Target, an Immunity 53 family protein from Terriglobia: MPPIEFLQSWYLAQCDGEWEHALGVTIETLDNPGWMVTIDLAGTPLEDHPMPPVRRELSPNDWLVCGVDHNRFRGQGDGQKLGEIIDIFQKWAAAKPGSRRSPR

Starting minibinder: EKKEYKLSKPVKSFDELKEVVLKFAKKLGLKSARLFKNKKGYYAALFNDDEFIYLSVRPSKDSVYIEIER

All structures and binding effects described here came from computation, and none was measured.

## Round 1: R70N

The binder's loop residue R70 made a backbone hydrogen bond to target R72. R70N seemed to leave predicted affinity about where it was, and the starting design remained the template. N70 kept the bond, which probably needed no particular side chain. Elsewhere, target R55 traded binder N48 and D49 for a hydrogen bond with binder S32.

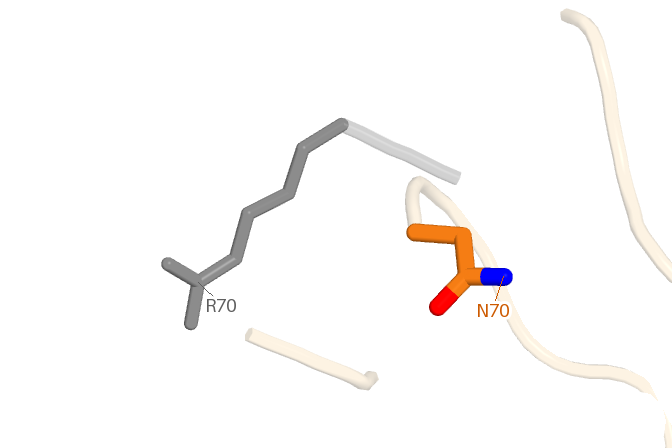
R70N with the old binder overlaid on the new pose, old side chain gray and new orange; target residues, blue in close-ups, lay too far away to draw. In every panel, a dashed line is a polar contact in that particular model; the description keeps to bonds found in a majority of the models.

## Round 2: K40N+D49G

In the binder's loops, K40 had no steady target contact, while D49 formed a salt bridge with target R55. Predicted binding went down against the template. N40 only grazed target E28, G49 only grazed target P53, and binder F52 lost target V65. Removing the acid beside R55 was a plausible cause, though the mutations were not separated here.

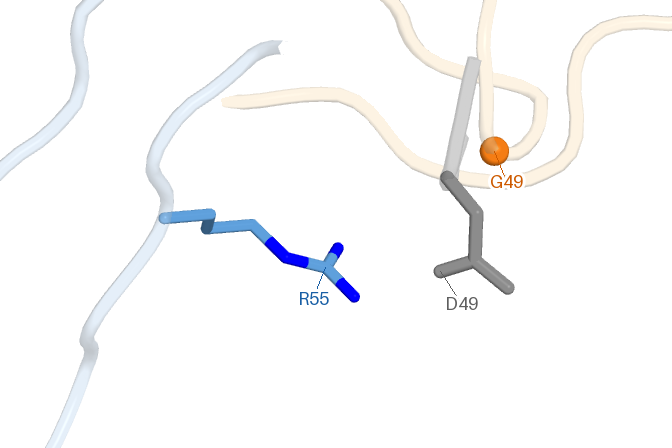
D49G, shown with target R55.

## Round 3: F36L

F36, on the binder's second strand, rested against target L30, W63, V65 and Q76. The computed effect of F36L was favorable for binding, and this design became the template. L36 kept L30, W63 and Q76 but gave up V65. A smaller hydrophobic side chain may have fitted this largely nonpolar patch more comfortably, though no added contact explained the gain.

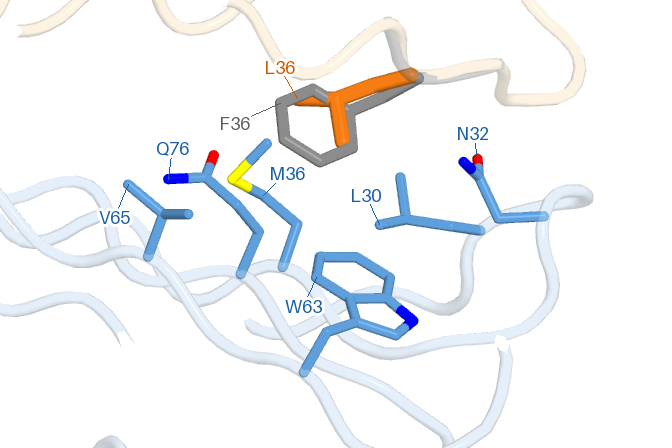
F36L among target L30, N32, M36, W63, V65 and Q76.

## Round 4: K31E+R34Q

On the same binder strand, K31 had no steady partner, though it had started near the like-charged target R55, and R34 lay against target W63. The pair gave a better predicted binder, and both mutations entered the template. E31 formed a salt bridge with R55, while Q34 kept the W63 contact. Turning possible repulsion into attraction was the likeliest explanation, but neither mutation was tested alone.

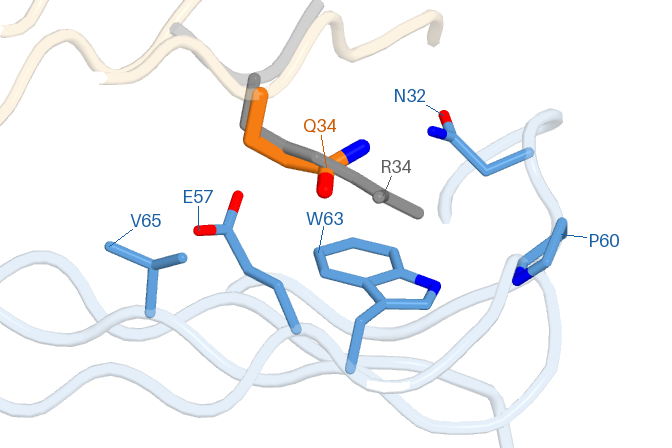
R34Q, shown with target N32, E57, P60, W63 and V65.

## Round 5: A33S+F47Y

Binder A33 brushed target E57, and F47, on the binder's third strand, sat against target R55, E57 and V65. With A33S+F47Y, predicted affinity fell. S33 lightly touched E57 and V65, and Y47 exchanged E57 for target P53. The template's hydrogen bond from binder S32 to R55 disappeared, as did the contact of binder F52 with V65. Either added hydroxyl could have disturbed this region.

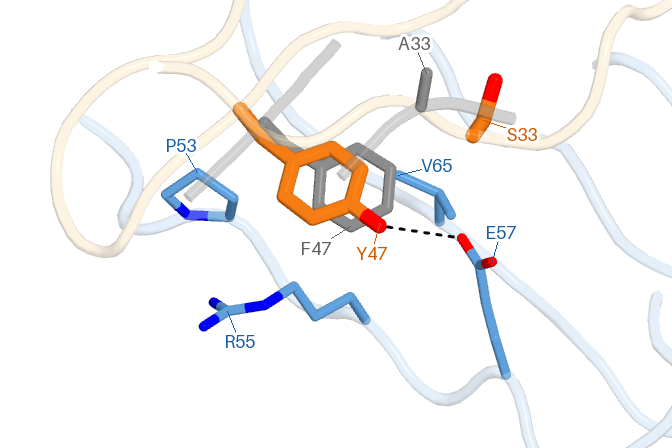
F47Y and A33S near target P53, R55, E57 and V65.

## Round 6: K23F+Q34Y

K23, in the binder's helix, had no steady target contact, and binder Q34 leaned on target W63. K23F+Q34Y probably left the binder holding the target less tightly in the model. F23 found no partner either. Y34 reached target E57 as well as W63, but the salt bridge from binder E31 to target R55 was lost, along with packing by binder K39 and F47. The ring may have displaced its neighbors, although F23 could have contributed.

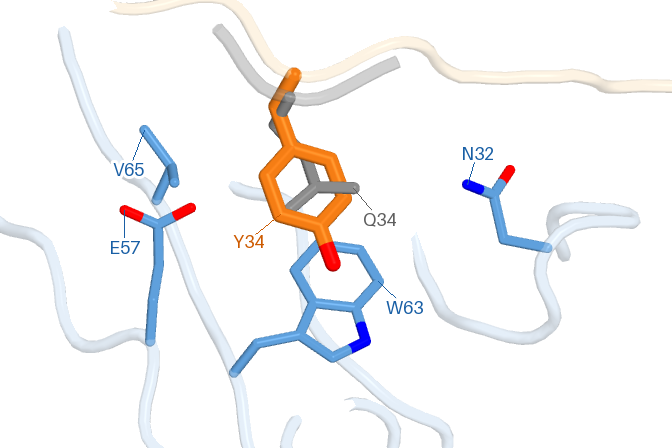
Q34Y, shown with target N32, E57, W63 and V65.

## Round 7: F47Y

Binder F47, in contact with target R55, E57 and V65, was now mutated alone. F47Y appeared to leave predicted affinity lower. Y47 retained R55 and V65 and hydrogen-bonded to E57, but binder S32 lost its bond to R55 and binder K39 no longer lay against target D31. The new hydrogen bond evidently did not repay the rearrangement or the cost of taking a hydroxyl out of water.

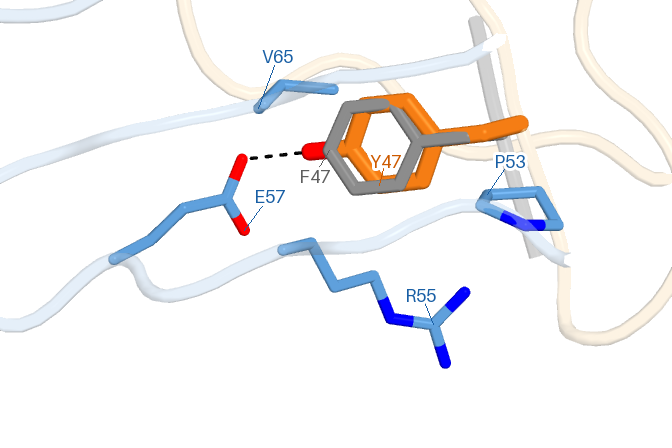
F47Y beside target P53, R55, E57 and V65.

## Round 8: Y54I

Y54, on the binder's fourth strand, lay against target M36 and R74 and made a backbone hydrogen bond to target D69. Y54I brought modelled binding down relative to the template. I54 kept D69 and R74 but lost M36. The shorter, branched side chain probably could not span the methionine and arginine as a flat ring did.

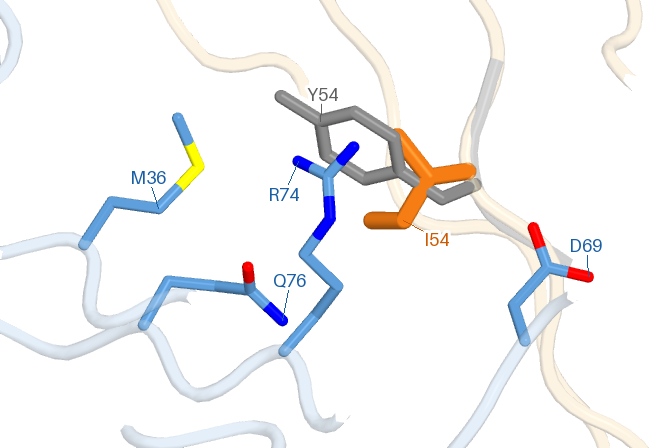
Y54I, shown with target M36, D69, R74 and Q76.

## Round 9: F47Y+Y54Q

Both binder rings changed: F47, over target R55, E57 and V65, and Y54, next to target M36, D69 and R74. The predicted effect was unfavorable for binding. Q54 gained a hydrogen bond to target Q76 but, like isoleucine, lost M36, which binder Y43 picked up. Y47 shifted toward target P53, and binder E31 and S32 both released R55. F47Y had already fared worse alone, so the share due to Y54Q was uncertain.

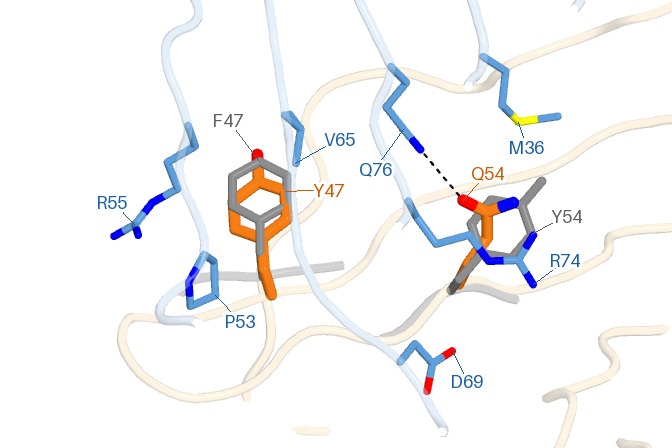
Y54Q and F47Y with target M36, P53, R55, V65, D69, R74 and Q76.

## Round 10: D50K

The binder's loop residue D50 made only glancing contact with target P53. D50K yielded a worse predicted binder. K50 was just as peripheral, yet binder S32 lost target R55 and binder F47 lost target E57. A positive charge may have been unwelcome in a loop that faced R55, though the direct contacts did not establish this.

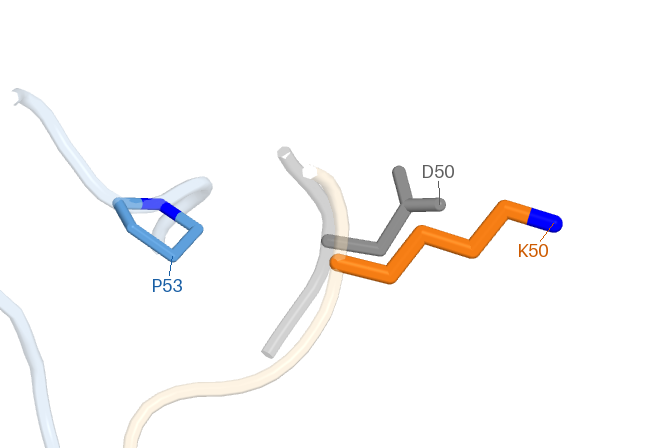
D50K beside target P53.

## Round 11: A33S

Binder A33, which just reached target E57, was mutated on its own. With A33S, computed affinity dropped. S33 brushed target V65 instead. Binder Q34 gained a hydrogen bond to target N32, but binder S32 lost target R55, binder F47 moved from E57 to target P53, and binder F52 lost V65. Even a small polar addition seemed enough to unsettle the surrounding contacts.

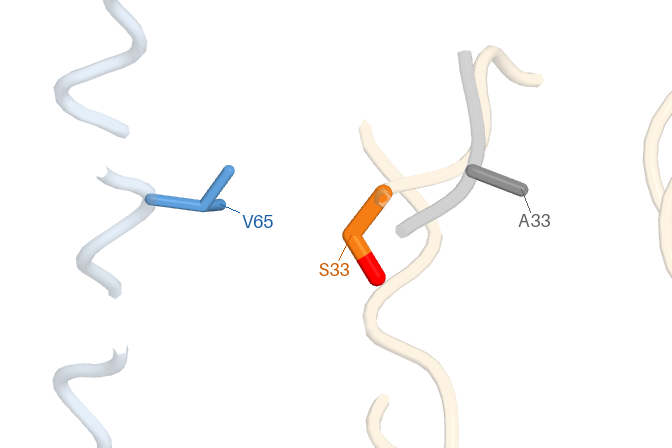
A33S beside target V65.

## Round 12: A33S+S60E

The mutation of binder A33, at the edge of target E57, was paired with one at binder S60, a loop residue without steady target contact. In the prediction, A33S+S60E probably loosened the binder's hold. E60 found no partner, S33 skimmed target E57 and V65, and binder S32, Q34 and F47 shifted as in round 11. A33S alone could have accounted for the decline.

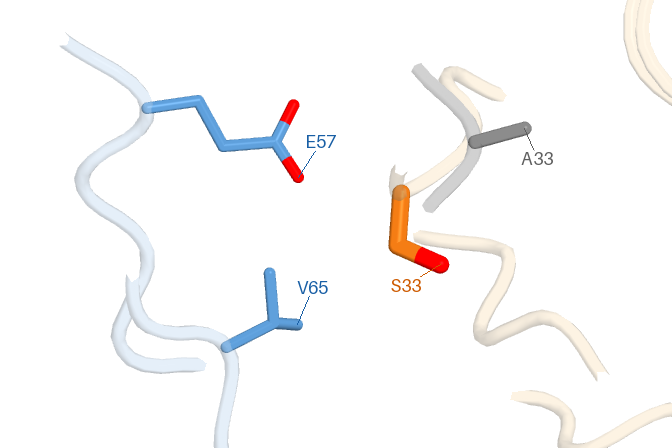
A33S, shown with target E57 and V65.

## Round 13: D49G

Binder D49, salt-bridged to target R55, was changed without the accompanying K40N. D49G seemed to leave predicted affinity lower. G49 only skimmed target P53. Binder S32 and Q34 made backbone hydrogen bonds to target R55 and E57, but binder F47 lost E57 and F52 lost target V65. The bridge had also vanished in round 1 with little effect, so glycine's flexibility may have mattered alongside the missing charge.

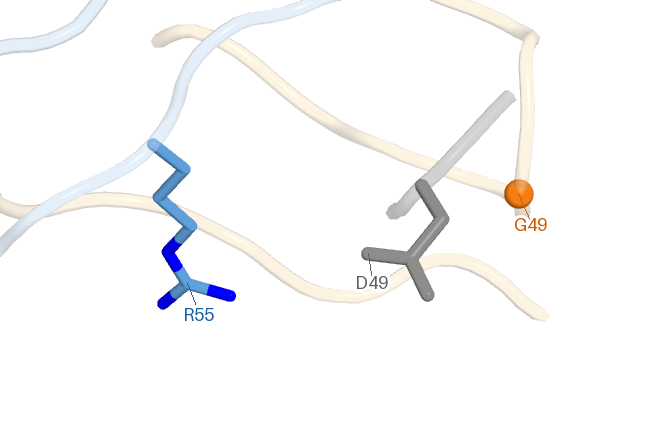
D49G next to target R55.

## Round 14: F14W

F14, in the binder's helix, lightly touched target N32. F14W left predicted binding essentially flat, and the template was unchanged. W14 sat more fully against N32, but extra aromatic surface on this polar loop residue apparently offered little.

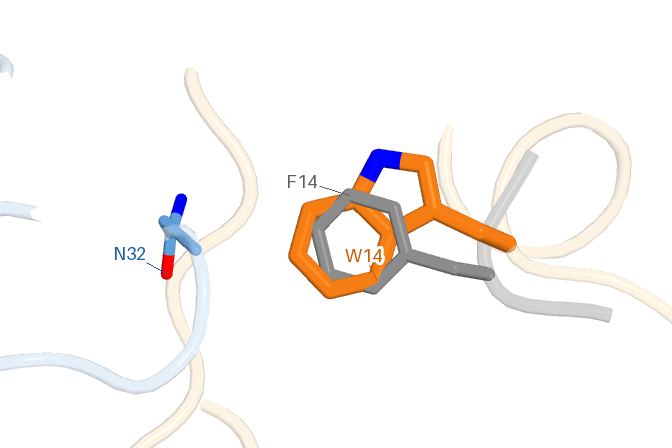
F14W beside target N32.

## Round 15: A33M+A45E

Two binder strand alanines were enlarged: A33, which grazed target E57, and A45, which grazed target V65 and Q76. The computed effect was strongly unfavorable for binding. M33 pressed against target R55, R56 and E57, and E45 against V65. Binder S32 lost R55, F47 lost E57, and F52 stopped lying against target D69. Methionine may have crowded the interface, while glutamate put a charge against a hydrophobic residue; their effects could not be separated.

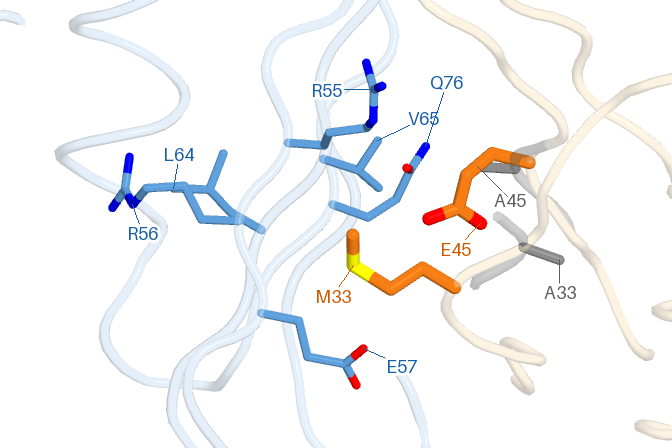
A33M and A45E with target R55, R56, E57, L64, V65 and Q76.

## Round 16: E31K+L36S

In the template, binder E31 formed a salt bridge with target R55, and binder L36 rested on target W63 and Q76. E31K+L36S made a worse predicted binder. K31 had no steady partner, and S36 touched target L30 while losing W63 and Q76. Both the lost charge pair and the lost hydrophobic cover were plausible causes.

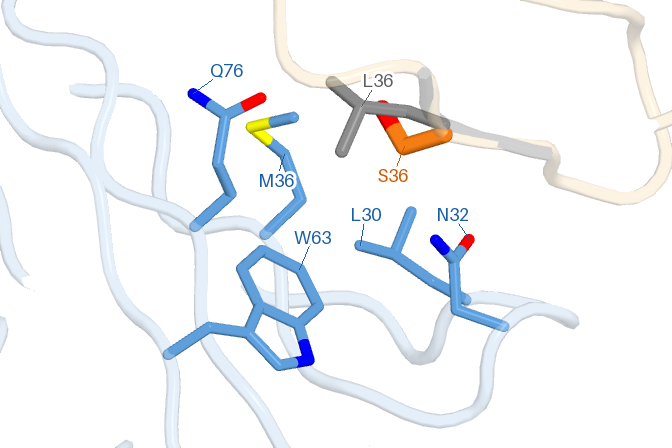
L36S among target L30, N32, M36, W63 and Q76.

## The final design

The best design was the round 4 template, carrying K31E+R34Q+F36L. It was predicted to bind far better than the start, with a confidently modelled interface.

Final sequence: EKKEYKLSKPVKSFDELKEVVLKFAKKLGLESAQLLKNKKGYYAALFNDDEFIYLSVRPSKDSVYIEIER

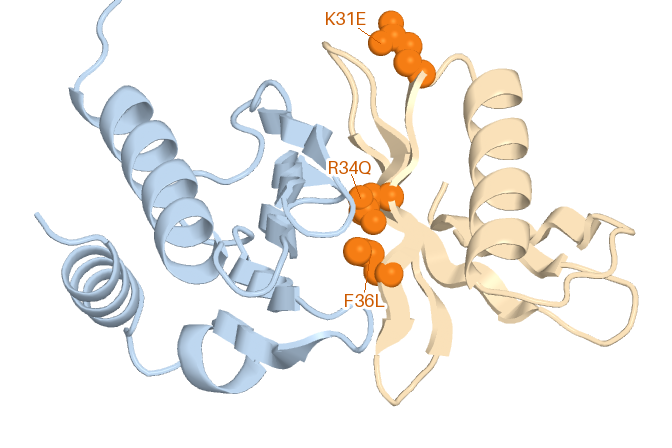
The final complex, target pale blue and binder pale orange, with side chains that differ from the start as orange spheres.

## What the predictions favored

Around target R55, the predictions favored acids at binder positions 31 and 49, a hydrogen bond from S32, and phenylalanine at 47. Against target W63 they favored leucine at binder 36, with glutamine at 34 supported only as part of a pair. Binder 54 did best as tyrosine, spanning target M36 and R74.

Several contacts were never tested by mutation. Binder F52 covered target P53, the stretch from V65 to D69, and R74. Binder L35, K37 and K39 held the target's D31–N32 loop through backbone hydrogen bonds and salt bridges, while binder N38 bonded to target E28, and binder E69 to target H70 and R72.

On the binder, the predictions argued against lysine at 50, glycine at 49, isoleucine at 54, and added hydroxyls at 33 and 47. Combined mutations also cast doubt on lysine at 31, bulk at 33 or 34, serine at 36 and charge at 45. New contacts tended not to help when the existing ones around target R55 and V65 were disturbed.